User: A glutamate sits among valines on an exposed strand of this bacterial thioesterase. How does a 64-residue minibinder meet that site?

Target: MSEPVPTRADYPHFLAIPTRWKDNDIYGHVNNVEYYSYFDTVICHYLIKAGGLDIHKGDVVGVAVETKCTYRRSVAFPDVIDAGLRVARLGNSSVRYEIGLFRQGDDEIAAEGYFVHVFVTRGTQKPVPIPPGIRAALAKLAVA

Starting binder: SEVEEIIRYLREKSRNGEYISEEEFEELKRRMRAAADEYRIVALQVNFPDGVEFFLLRLGYSPD

Model: The binder's second strand pairs with that target strand, while its K29 and R33 form salt bridges with the glutamate, E66. Its tail reaches target V116, V120 and the loop around S93. All structures and outcomes here are model predictions, untested by experiment.

User: The first step is F54Y+L57I. What happens?

Model: Binder F54 makes backbone bonds with target Y36 and C69 and rests on Y71; L57 touches target E66. The pair comes out ahead in the prediction and is kept. Contacts persist except the Y36 bond, so they don't explain the gain.

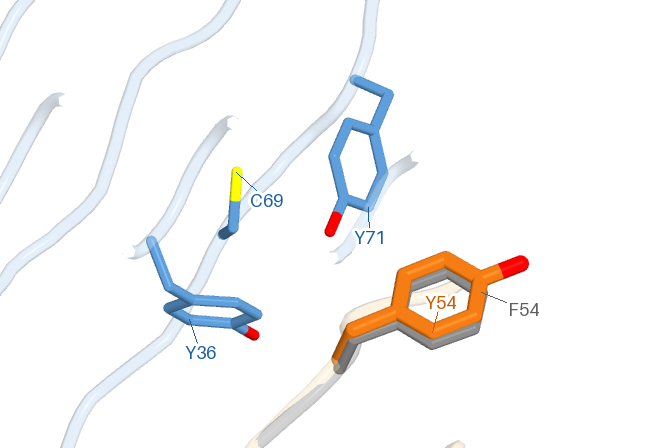
F54Y, with the old side chain gray, the new one orange, and target Y36, C69 and Y71 blue. In every panel, a dashed line is a polar contact in that particular model; the description keeps to bonds found in a majority of the models.

User: What about F55K+P63M?

Model: Binder F55 lies against target K68, and P63 against target V116. This falls far behind the best design so far. No reliable placement emerges, and either mutation could be responsible.

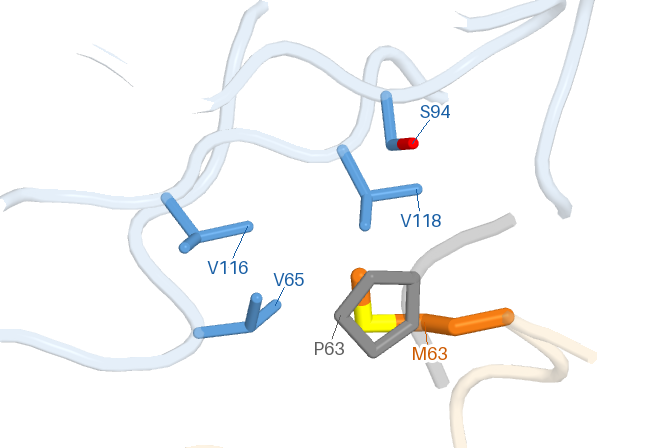
P63M beside target V65, S94, V116 and V118.

User: And F55K alone?

Model: It replaces the same ring on target K68. The variant comes out far behind, again without a dependable pose. In this arrangement, lysine probably brings one positive charge against another.

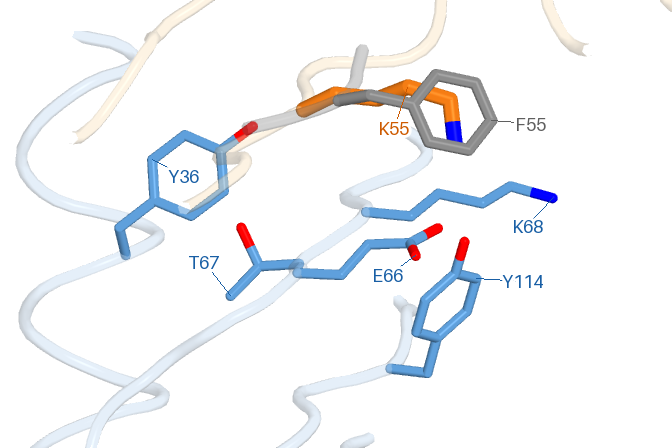
F55K beside target E66, T67 and K68.

User: How does E53H+P63M fare?

Model: Binder E53 touches target K68 and hydrogen-bonds to T70, while P63 meets target V116. The prediction puts the pair behind. Its placement is too uncertain to suggest why.

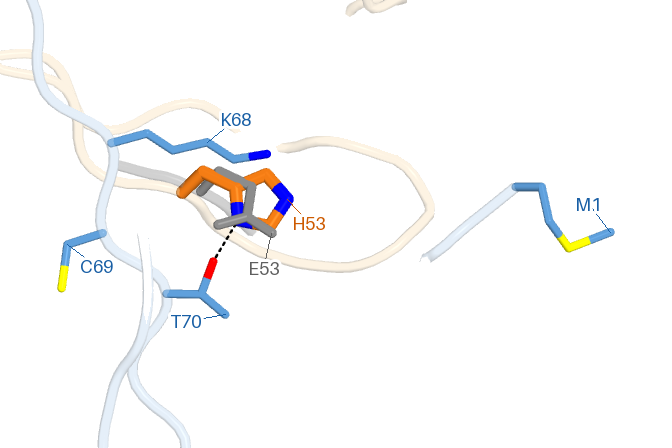
E53H near target K68, C69 and T70.

User: What about E53V+P63E, at the same positions?

Model: The binder's contacts with target K68, T70 and V116 are again at stake. This comes out ahead and becomes the best design so far. V53 keeps touching target K68, while E63 retains target V116 and adds salt bridges to R89 and R96. Binder Y61 also gains a bond to the backbone of target Q125. Matching an acid to the arginines plausibly helps, though neither mutation is isolated.

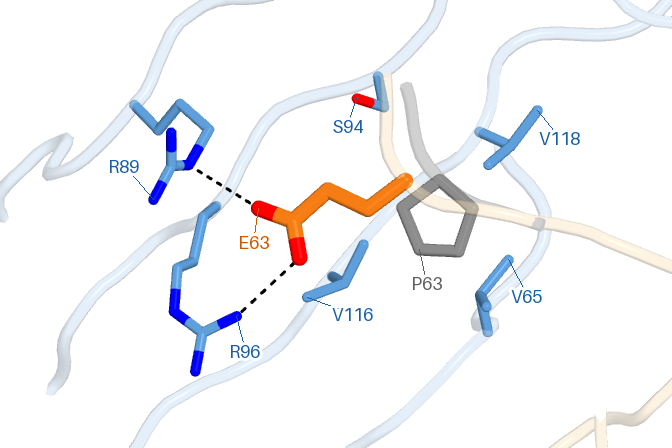
P63E among target R89, R96 and V116.

User: What does V52S do?

Model: Binder V52 only grazes target T70. The mutation comes out far ahead and is carried forward. S52 settles against T70, binder Y39 gains target K126 and P127, and binder F48 reaches target K68, although some contacts elsewhere go.

The strand pairing has also slipped by one residue: binder V53 now bonds to target C69, as Y54 did earlier, and binder F55 pairs with target T67. The small, polar serine may favor this alignment, which changes the surroundings of neighboring side chains.

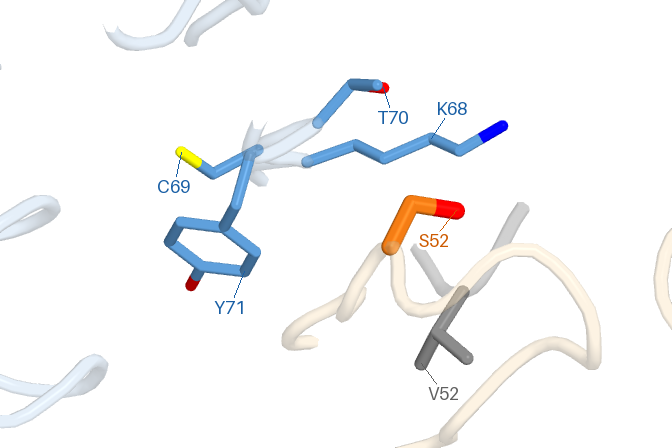
V52S beside target K68, C69, T70 and Y71.

User: Then V53H+E63M?

Model: Besides pairing with target C69, binder V53 touches target Y71. Binder E63 contacts target V116 and forms a salt bridge with R96, but lies near the like-charged E66. The pair comes out behind. H53 adds target N32; M63 touches target V65 and V116 without the salt bridge, and binder D64 loses contacts with target S93. Those polar losses may outweigh the added packing.

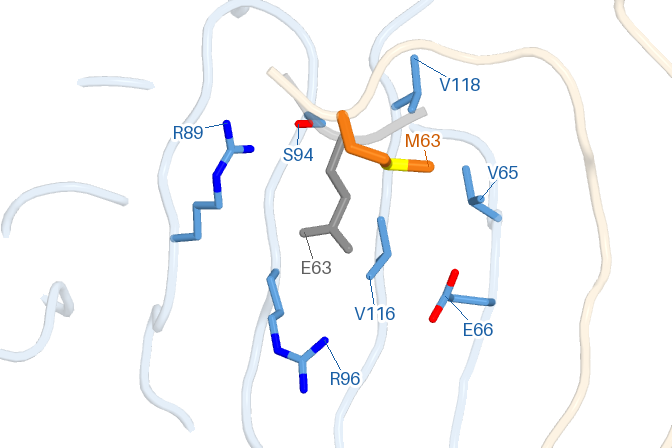
E63M near target V65, R89, R96 and V116.

User: And Y54L+E63M?

Model: Binder Y54 hydrogen-bonds to target E66 and leans on K68, while E63 holds target R96. This step lands far behind. L54 keeps the packing without the hydrogen bond, and M63 has no salt bridge. Binder I57 also lets go of target A64 and V65 as binder L56 pairs with target T67, suggesting a disturbed strand alignment.

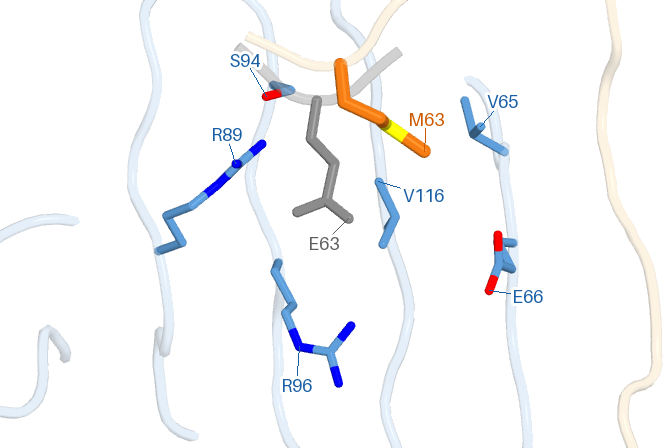
E63M with target V65, E66, R96 and V116.

User: What if it is Y54L+E63R?

Model: The same binder residues change, Y54 on target E66 and K68, and E63 on target R96 and V116. The result is far behind in the prediction, with no trustworthy pose. An arginine facing target arginines could be repelled, but its effect isn't separated from the leucine's.

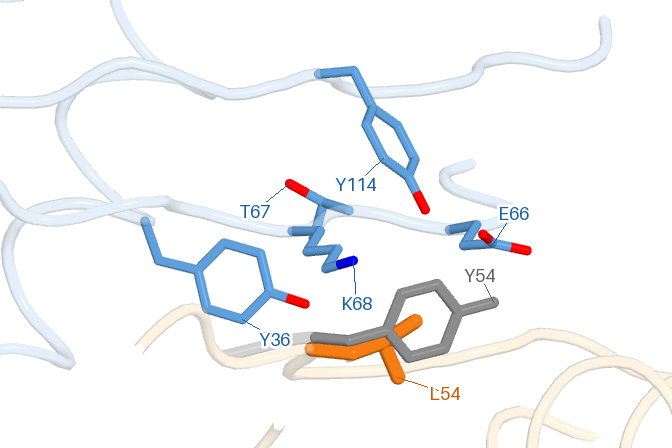
Y54L beside target E66, T67 and K68.

User: How about Y54L+F55K?

Model: Binder Y54 sits on target E66 and K68, and F55 lies along target T67. Together the mutations come out ahead, giving a new best design so far. L54 keeps both neighbors, and K55 preserves the backbone pairing. Binder L56 gains target E66, and binder E63 no longer sits close to that acid.

F55K was far behind when this position faced target K68. The shifted strand probably spares lysine that repulsion, so a mutation's result depends on the design it enters.

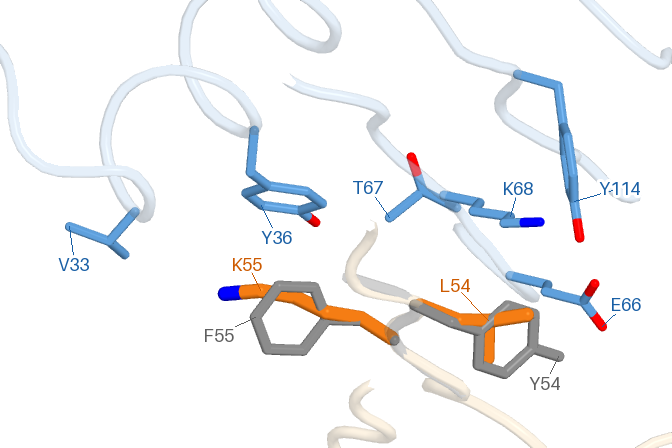
Y54L+F55K near target Y36, E66, T67 and K68.

User: What happens with K55Q+Y61N?

Model: Binder K55 pairs with target T67. Y61 nestles among target V65, V118, V120 and P127 and bonds to the Q125 backbone. The variant comes out behind. Q55 retains the pairing, but N61 touches only target V118, so losing the ring's hydrophobic coverage is the likelier cause.

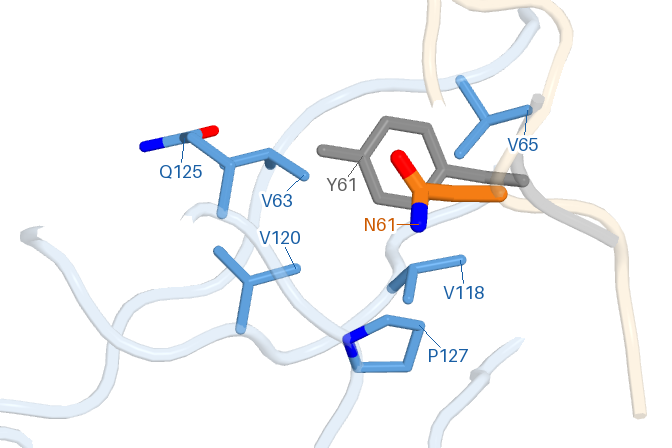
Y61N among target V65, V118, V120 and P127.

User: And Y39A+Y61A?

Model: Binder Y39 covers target K126 and P127, adjoining the valine patch under binder Y61. The prediction places this far behind, and the binder cannot be positioned confidently. Two methyl groups presumably cannot cover what two rings did.

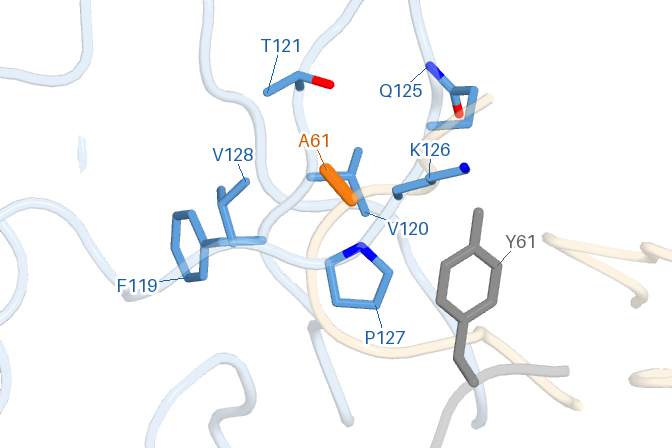
Y61A, laid onto the earlier design's pose, near target V120, Q125 and P127.

User: What about E63R+D64R?

Model: Binder E63 pairs with target R96, while D64 hydrogen-bonds into the target loop of N92, S93 and S94. This comes out far behind. Neither arginine keeps a stable contact, and binder Y39, R58 and Y61 each lose some packing. Long, positive side chains likely suit neither R96 nor a loop offering backbone amides and hydroxyls to a short acid.

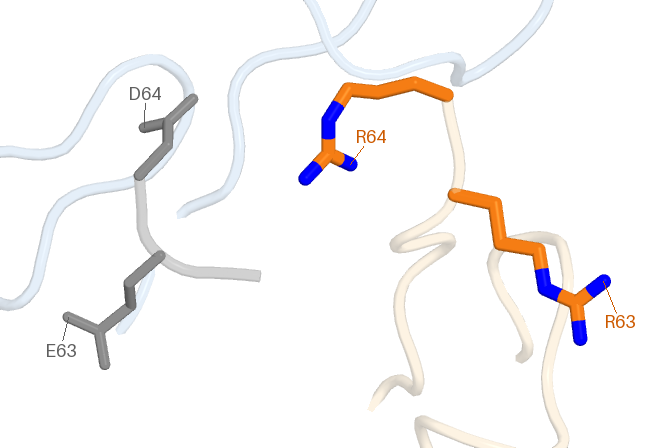
E63R+D64R, with the old binder laid onto the new pose and no target residue close enough to draw.

User: How does Y39M+V53Y do?

Model: Binder Y39 rests on target K126 and P127; V53 meets target C69 and Y71. The pair ends up behind. M39 touches target Q125 instead, while Y53 adds target N32 and a bond to the Y36 backbone. Binder F48, S52 and L56 lose packing, so the bulkier residue may gain its contacts at its neighbors' expense, though the change at 39 could also matter.

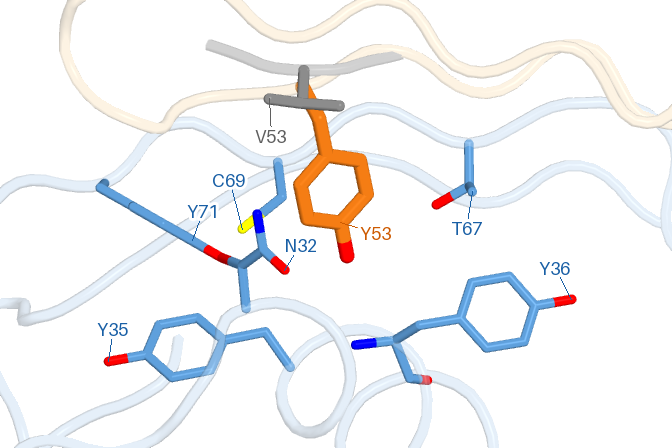
V53Y among target N32, Y36, C69 and Y71.

User: And V53H+E63P?

Model: Binder V53 lies against target C69 and Y71, and E63 against target R96 and V116. This step falls far behind. H53 preserves valine's contacts, but P63 merely brushes the target, and binder D64 loses a bond to target S93. That points toward the tail and its missing salt bridge.

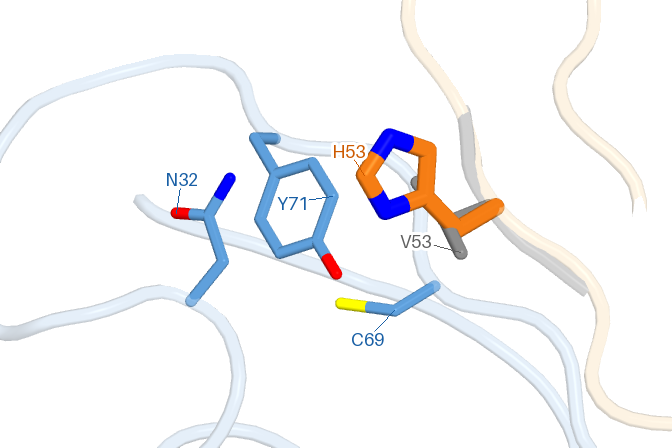
V53H beside target N32, C69 and Y71.

User: What does S52V+I57F give?

Model: Binder S52 touches target T70; I57 fits against target Y36, A64 and V65, pairing with the V65 backbone. The variant comes out far behind, with no convincing placement. Restoring valine may undo the earlier gain, and phenylalanine may crowd its site.

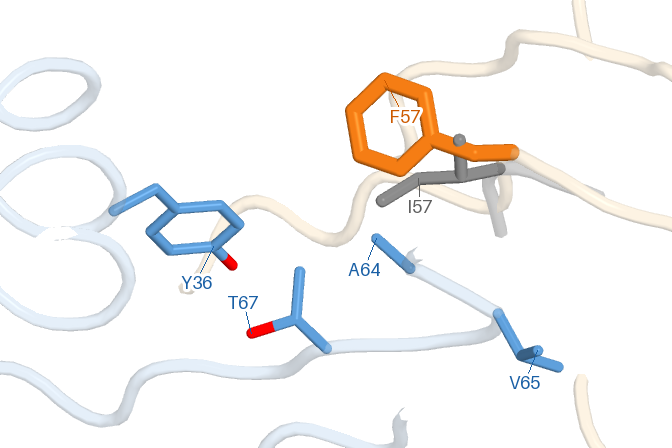
I57F among target Y36, A64, V65 and T67.

User: And S52P+E63P?

Model: Binder S52 meets target T70, and E63 meets target R96 and V116. In the prediction this is far behind, its pose unresolved. Proline lacks a backbone amide hydrogen and could distort the strand at 52, while at 63 it removes the acid.

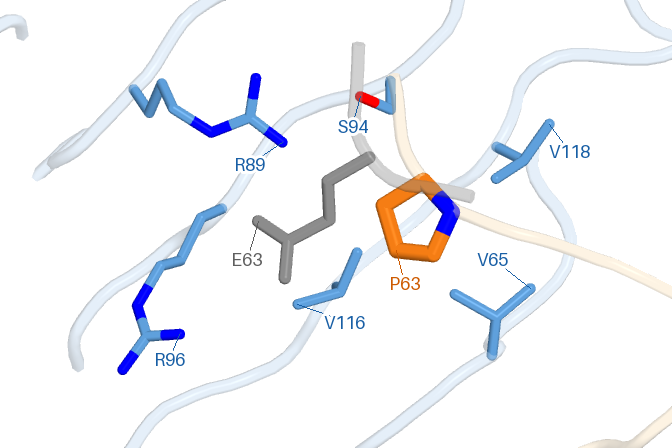
E63P near target R89, S94, R96 and V116.

User: What about Y39L+V53S?

Model: Binder Y39 lies over target K126 and P127, and V53 against target Y71. These mutations come out far behind. L39 touches only target Q125. S53 keeps the pairing with target C69 and hydrogen-bonds to Y36 and Y71, but the new bonds apparently don't make up for the packing lost at both positions.

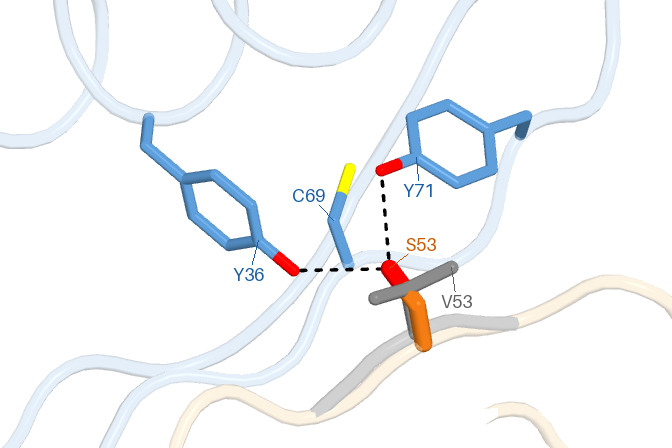
V53S beside target Y36, C69 and Y71.

User: Which design is best overall?

Model: The one produced by Y54L+F55K, which comes out far ahead of the start in the prediction and has a confidently modelled interface. Relative to the start, it carries V52S+E53V+F54L+F55K+L57I+P63E.

Final binder: SEVEEIIRYLREKSRNGEYISEEEFEELKRRMRAAADEYRIVALQVNFPDGSVLKLIRLGYSED

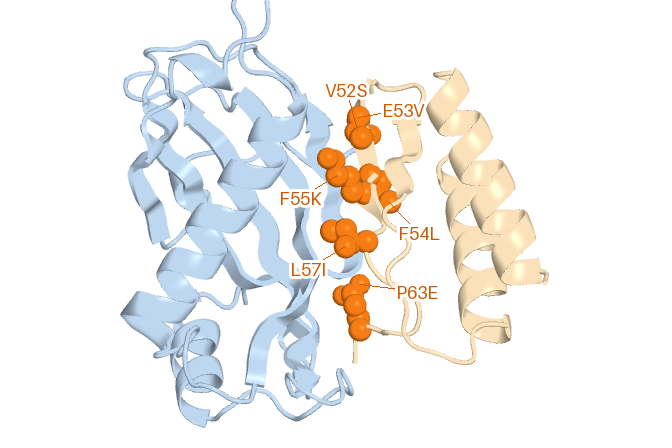
The whole final complex, with the target pale blue, the binder pale orange, and side chains differing from the start as orange spheres.

User: So what does this target want from a binder?

Model: The predictions favor a strand whose backbone pairs with target C69, T67 and V65 through binder positions 53, 55, 57 and 58. Serine at 52 has the clearest support, since it was changed alone. Moderate-sized hydrophobic residues suit 53, 54 and 57, and lysine fits at 55 once it lies along target T67. From the helix, binder E22 and K29 complement target K68 and E66.

Beyond the strand, they favor tyrosines at binder 39 and 61, covering target P127 and the nearby valines, and an acidic tail: E63 for target R96, and D64 for the target loop from N92 to S94.

They disfavor shrinking those tyrosines, making the tail positive, putting proline at 52 or 63, or placing histidine, tyrosine or serine at 53. These warnings come from paired mutations, so each position's share remains uncertain.